# Editing an antibody against a DUF5659 protein

The target is a DUF5659 domain-containing protein from a Pseudomonadota bacterium, and the binder is an antibody Fv. Structures and binding outcomes here are all modeled predictions, not measurements.

Target: MPPQGKITTTDIFKGAYFLCCGCDLDSIAFNRTVRNVQIAEFWIKGADIEVLDRDYRSGKARINPLQFREALNHLRDLLFKAKDERKRRESE

Starting design: VH: QVQLVQSGAEVKKPGASVKVSCKASGYTFTMSRDHWVRQAPGQGLEWMGNINQLNGYANYAEKFKNRVTMTRDTSISTAYMELSRLRSDDTAVYYCARSRGFPERLYWGQGTLVTVSS VL: DIVMTQSPLSLPVTPGEPASISCRSSQNDEDIYIFLNLEWYLQKPGQSPQLLIYKVSNRDSGVPDRFSGSGSGTDFTLKISRVEAEDVGVYYCFQRLLSISTFGQGTKVEIK

Backbone model:
């Protein structure tokens, strides 16, 4: 069984690409920047994640467009729900 | 329409291992994950782990991670769950449940009764 | 680990009246979690679990509209607007994260 790596990204398109490659979303974390802006981080785990990341950055990535759209919509839905829950907790 | 067919009932002795299979027929989805769930007689549902069909990575519940192995064979759309060092309290119905696409929902197999008795 | 706590564990109901089952997640991390795939299942004796609700509030195909799910954060509810005799069985909530998933203990619903 190949070793499982981890990566974080704030780029939702890169996150969707990883899902199309068989990686899993582990969690969404929120951090604040120096400018006090809330930033969502997607925590991804999967096999060969360093190779997949390199392919993305170098323009060698290949994906099925329909799978990518489905993965992207999934991440957007989860991100929206995470932001909504966080906003709800802050107003309490 | 996806149907999940599991292997047949098994009777095992304590200390043995059991390997349950779960085969999809019909439509196959590209981002499938298989979950394994068991239910001892008179008890609730208990999640054991899952496996990603594309990359073969498994996540195991802490209770089982030292005794369970989940594998798959994508060429025949089949997932496997193997539980080792069986004890009498491992007697249960073992279910597979497979996701397909988004929105994610699970499709369940018929269950496999595993009986562990001396 | 995450624990899902259902309430009540036993729910005797009168046909035609509403019923409500709650499910609470032990997850309390302020900044690290995603909103989950929260599902509700009905299991009748001798049967596999039957999906009722997925993603908190979406009814599965063929599920009567008397079933509804709601909730957010750590608190989730399944409601049956008018209980029918065929609704008896054990109801489970299931919190599905990609790496860890957990069932509630179950709520036995029976006609009184």

Antibody residues carry HC (heavy chain) or LC (light chain) and are numbered sequentially along each chain. Unprefixed residues are the target's.

At the start, HC R33 forms a salt bridge with D24, HC N52 hydrogen-bonds to D24 and the G22 backbone, and HC F102 rests against helical E70, A71 and H74. LC Y33 pairs backbones with strand residue I28, while LC K55 pairs charges with D77. Each candidate is compared with the template, the best design so far.

## HC E104D

What does a shorter acid do in CDR-H3?

Result: Computed binding holds level, and the template stays. The glutamate only grazes H74 and the aspartate has no stable contact, so little seems at stake.

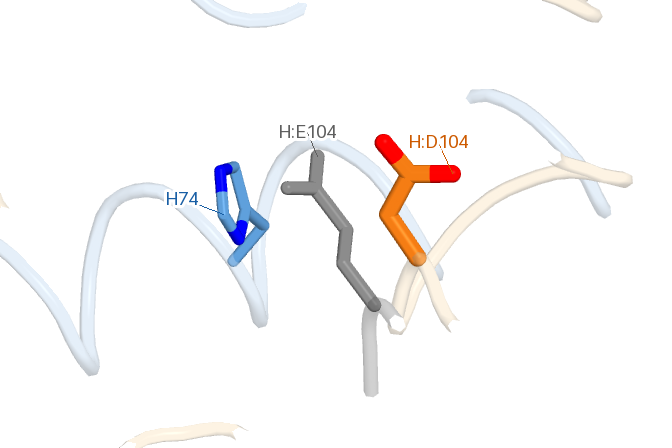
HC E104D near H74, with the old side chain gray, the new one orange and target residues blue. Each close-up shows one of several predicted models, with close polar atoms joined by dashes; the text goes by what most predictions agree on, which may be fewer bonds.

## HC M31R, Y57M, N59W and F102N

How do four edits across the heavy loops fare?

Result: The candidate ranks far worse and has no reliable pose. The edits remove two contacting rings, HC Y57 and F102, plus HC N59's hydrogen bond to K45. Blame cannot be divided.

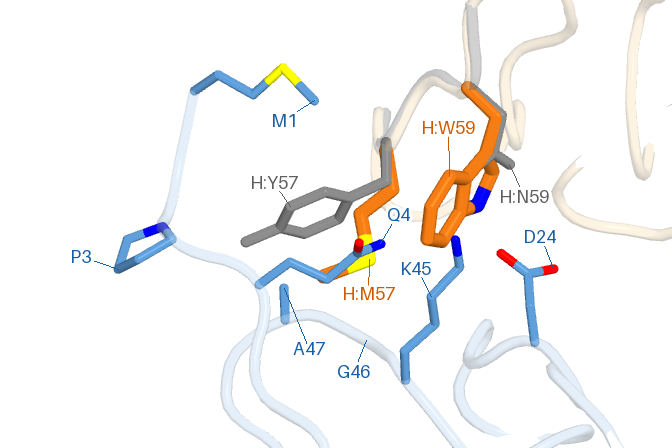
HC Y57M and N59W, overlaid on the template pose near Q4, K45 and A47.

## LC Y33D

Can an acid replace this CDR-L1 ring?

Result: Computed binding falls sharply, and the pose becomes uncertain. Aspartate could in principle keep the backbone bond to I28, so the ring's bulk or neutrality probably matters.

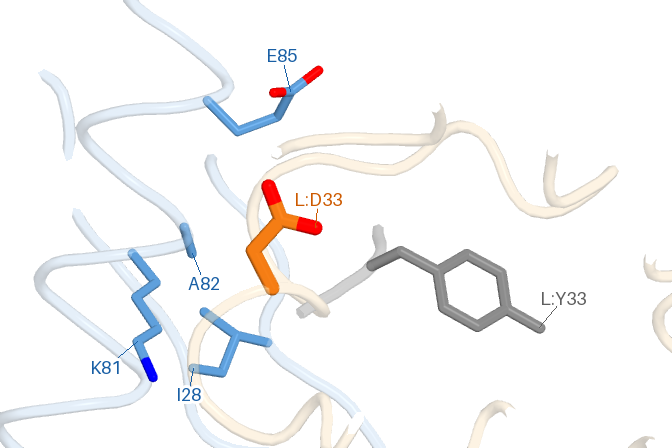
LC Y33D, overlaid on the template pose near I28, A82 and E85.

## HC R33K, Y57T and F102M with LC D29Y

What happens when both chains change?

Result: This candidate ranks worse, with no dependable pose. Lysine keeps the charge facing D24 but has less reach than arginine, and two contacting rings also go. Any edit could be responsible.

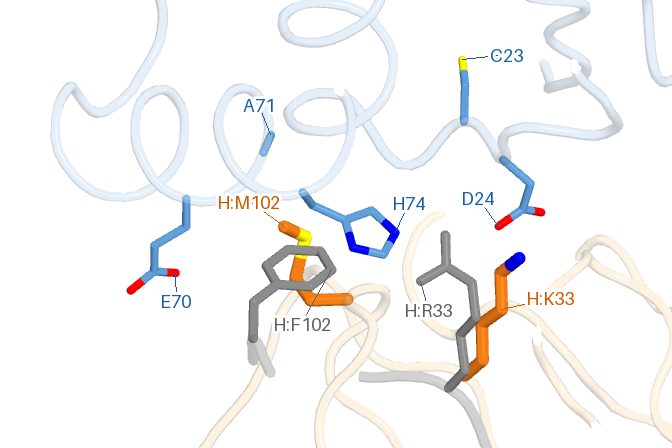
HC R33K and F102M, overlaid on the template pose near D24, E70 and H74.

## HC Y57P with LC F35V, L98A and S99T

What comes of three smaller side chains and an added methyl?

Result: The ranking is about the same, so the template stands. HC P57 keeps only Q4, LC V35 loses K81 and LC A98 loses L25, while LC T99 gains packing against K45. The losses may be cheap or offset.

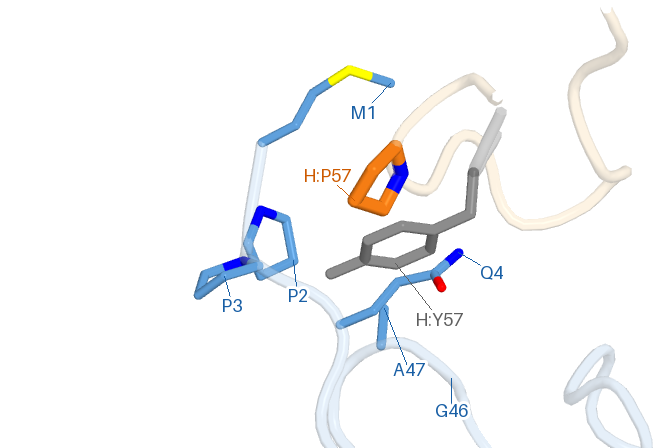
HC Y57P beside P2, Q4 and A47.

## HC G101L with LC E30P, L98T and S99T

How does this mix of loop edits compare?

Result: Computed binding goes up, making this the template. LC T98 still lies against D24 and adds a hydrogen bond to the L25 backbone, while LC T99 meets K45. Small polar groups plausibly suit this strand. HC L101 and LC P30 make little or no contact, though either could shape its loop.

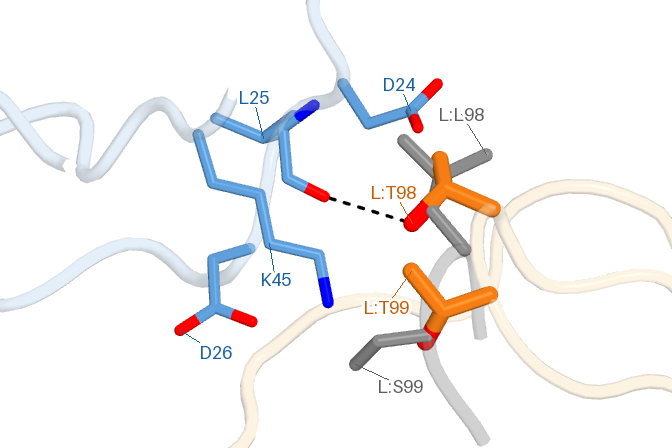
LC L98T and S99T beside D24, L25, D26 and K45.

## HC N52T and L54Y with LC L36H

What follows when two CDR-H2 edits join a new histidine?

Result: The candidate ranks far worse, without a trustworthy pose. HC N52 and L54 both meet G22 in the template, and a shorter donor and larger ring may fit it poorly. LC L36 has no stable contact to lose.

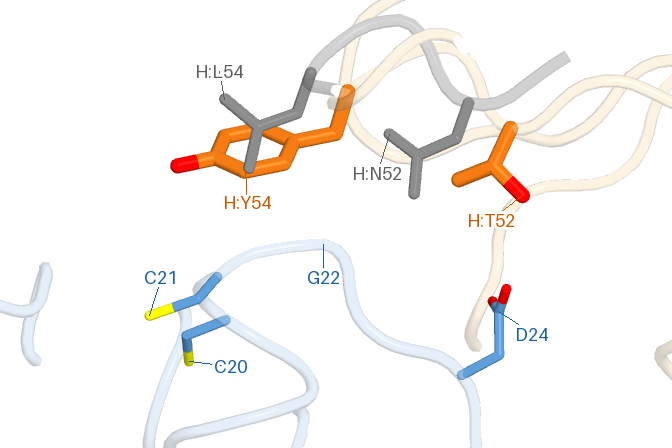
HC N52T and L54Y near C21, G22 and D24.

## LC I100G

What does removing a CDR-L3 side chain do?

Result: It ranks better and becomes the template. Neither residue holds the target, so the effect seems indirect, perhaps through loop flexibility. LC T98 switches its hydrogen bond from L25 to D26, LC I32 reaches S27, and LC D29 releases R89.

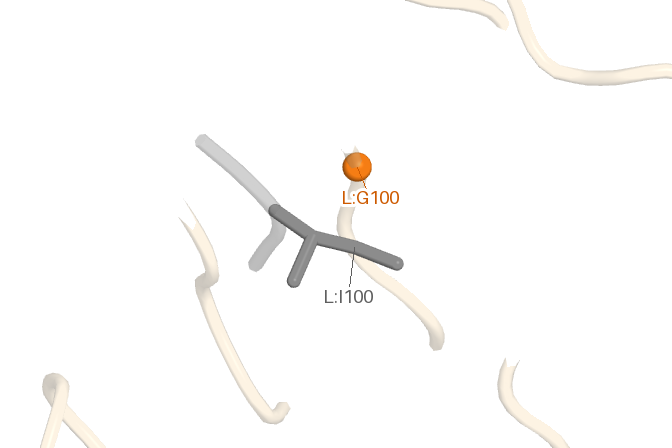
LC I100G, with no target residue close enough to show.

## HC N52Y and L54N with LC D31M

How do a ring, an amide and a methionine fare together?

Result: Computed binding goes down. HC Y52 trades its G22 hydrogen bond for packing, HC N54 loses G22, and LC M31 lies against A82 and E85. The pose shifts and LC Y33's backbone bond to I28 disappears, which the new packing apparently cannot repay.

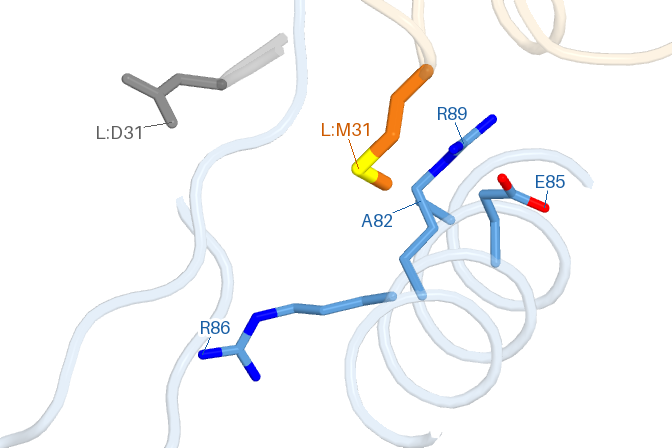
LC D31M near A82 and E85, with the template overlaid on the new pose.

## HC R33G

What happens with glycine here in CDR-H1?

Result: The ranking drops steeply, and no clear pose emerges. This lone edit removes the salt bridge to D24, suggesting that the pair anchors the complex.

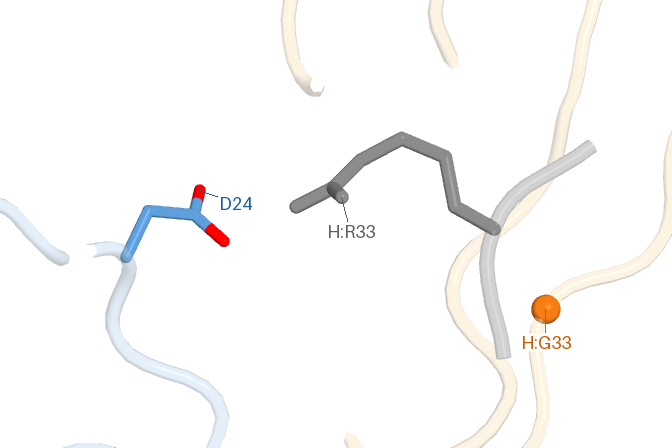
HC R33G beside D24.

## HC N52D

Can an acid stand in for an amide?

Result: Computed binding goes far down, leaving the pose unresolved. Aspartate cannot donate asparagine's hydrogen bond to the G22 backbone, and it probably repels nearby D24.

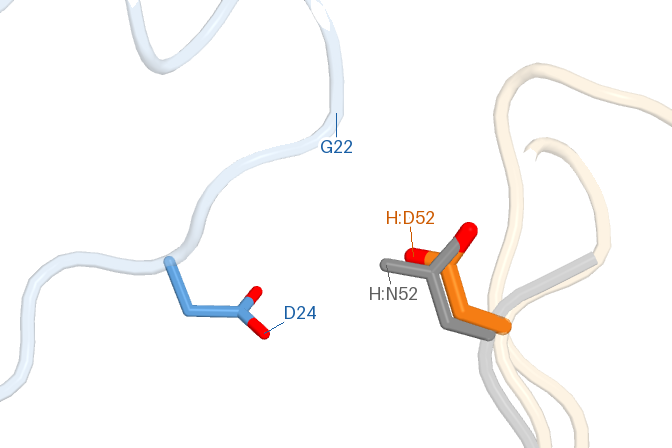
HC N52D, overlaid on the template pose near G22 and D24.

## HC M31N and P103L with LC F35V and L97S

What do edits in four separate loops yield?

Result: The candidate ranks worse. LC V35 gains packing along L25 to S27 and a backbone bond to D26, but HC N31 loses C20 and Q67, and LC Y33 leaves F30 and R86. The other two positions make no stable contact.

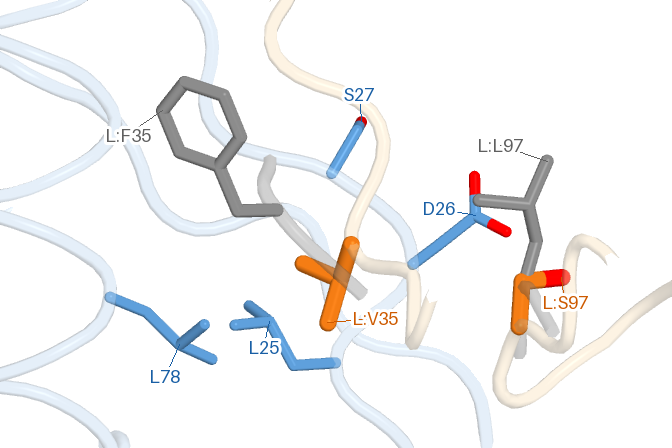
LC F35V and L97S near L25, D26, S27 and L78, with the template overlaid on the new pose.

## HC M31N, D34T and P103G

How does this heavy-chain trio compare?

Result: Computed binding declines. HC N31 merely brushes Q67, where methionine packs against both Q67 and C20. The other edited positions stay off the target, so lost packing is a plausible but unisolated cause.

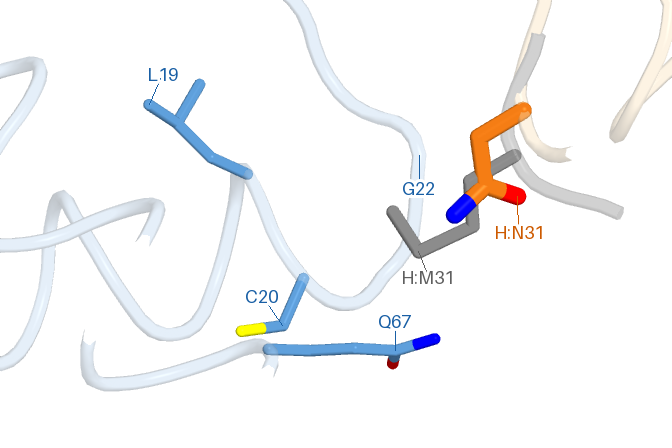
HC M31N near C20 and Q67.

## HC G56Y and Y57H with LC Y33M and F35I

What if the aromatic rings are redistributed?

Result: This ranks worse. LC M33 gives up tyrosine's backbone bond to I28 and its packing on F30, A82, E85, R86 and R89, likely the main cost. LC I35 loses E85, HC H57 moves from Q4 to P2 and A47, and HC Y56 finds no partner.

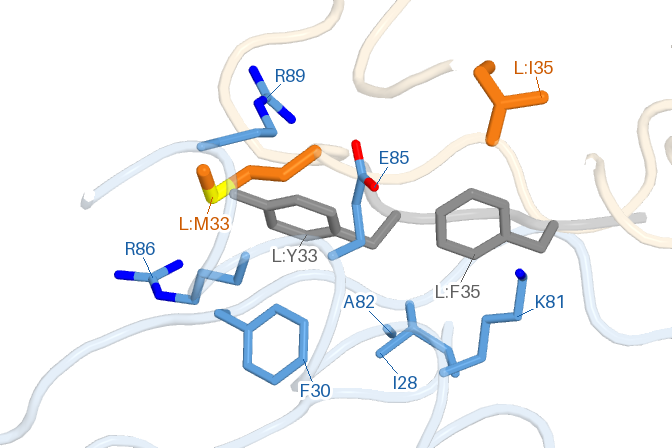
LC Y33M and F35I near I28, F30, E85 and R86.

## HC M31T

How does threonine alone do here?

Result: Computed binding goes down. A hydrogen bond to Q67 replaces packing on C20 and Q67, and several light-chain contacts fade. As with asparagine, a short polar side chain seems a poor substitute for methionine.

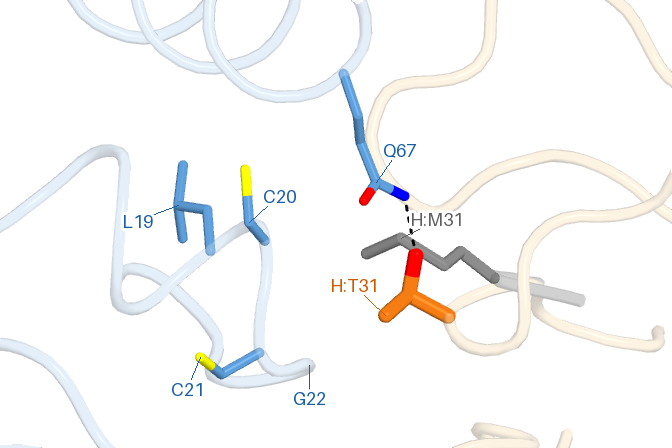
HC M31T near C20 and Q67.

## HC N52R

What does a positive charge do in CDR-H2?

Result: The candidate ranks worse. Arginine hydrogen-bonds to the G22 and C23 backbones and forms a salt bridge with D24, while LC I32 loses S27. These mostly favorable changes do not explain the decline.

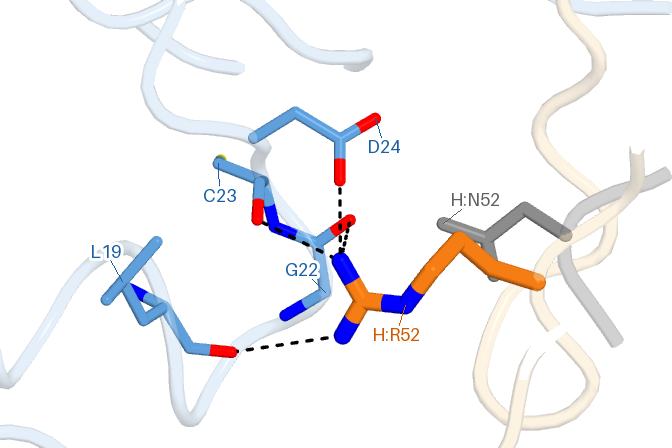
HC N52R beside G22, C23 and D24.

## HC P103L with LC D31E and N37S

What comes of a longer acid and two other loop edits?

Result: Computed binding rises, giving a new template. LC D31 only skims I28, A29 and F30, whereas E31 packs on all three, pairs backbones with I28 and forms a salt bridge with R86. Its extra reach may help, though the edits share credit. HC L103 grazes E70, LC S37 stays clear, and HC N52 shifts its hydrogen bond from G22 to D24.

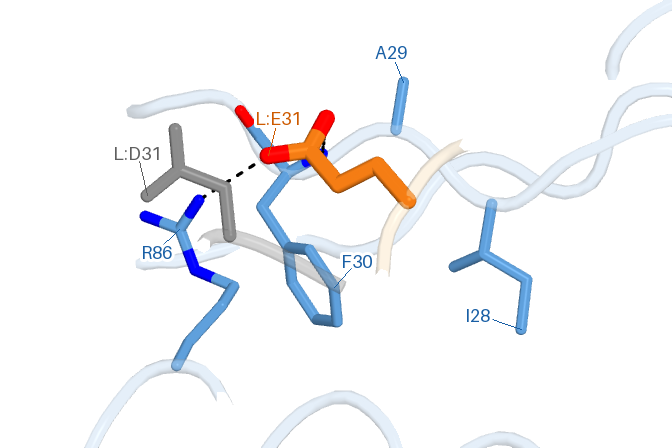
LC D31E beside I28, F30 and R86, with the previous template overlaid on the new pose.

## HC N52G and Y57H with LC N28R

How do glycine, histidine and arginine fare together?

Result: The ranking is far worse, and the pose moves. HC G52 loses D24, HC H57 loses tyrosine's hold on M1 and P2, and LC R28 loses the backbone bond to R89. All three losses may contribute.

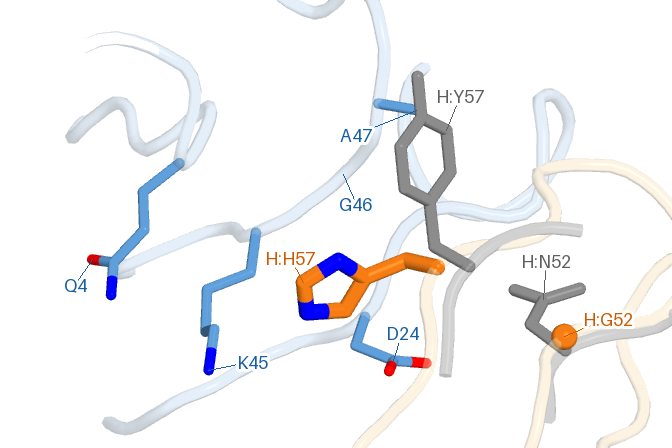
HC N52G and Y57H near Q4, D24 and A47, with the template overlaid on the new pose.

## The final design

Final sequence: VH: QVQLVQSGAEVKKPGASVKVSCKASGYTFTMSRDHWVRQAPGQGLEWMGNINQLNGYANYAEKFKNRVTMTRDTSISTAYMELSRLRSDDTAVYYCARSRLFLERLYWGQGTLVTVSS VL: DIVMTQSPLSLPVTPGEPASISCRSSQNDPEIYIFLSLEWYLQKPGQSPQLLIYKVSNRDSGVPDRFSGSGSGTDFTLKISRVEAEDVGVYYCFQRLTTGSTFGQGTKVEIK

The best design carries HC G101L and P103L with LC E30P, D31E, N37S, L98T, S99T and I100G. It ranks far better than the start, and its predicted interface is moderately confident.

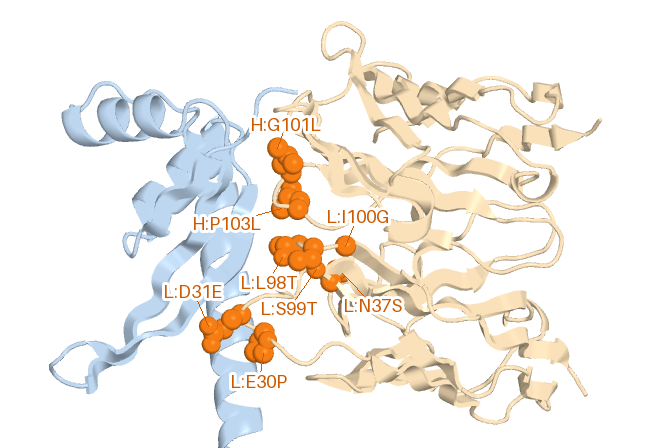
The final complex, with the target pale blue, the binder pale orange and changed side chains as orange spheres.

## What this target wants

The predictions favor arginine at HC 33 and neutral asparagine at HC 52, both facing D24. They also favor methionine at HC 31 against Q67 and tyrosine at LC 33.

Other features of the best design were never isolated. LC E31 links the I28 strand to R86, LC I34 covers L25 and L78, HC F102 packs on L19 and the E70 to H74 helix, and HC Y57 lies along the target's N-terminus. HC R100 and LC K55 supply positive charges for E70 and D77.

Glycine is favored over isoleucine at LC 100, despite making no stable contact. The predictions argue against acids at HC 52 or LC 33, removing HC R33, shortening HC M31 to a polar residue, and assuming that extra contacts improve a design.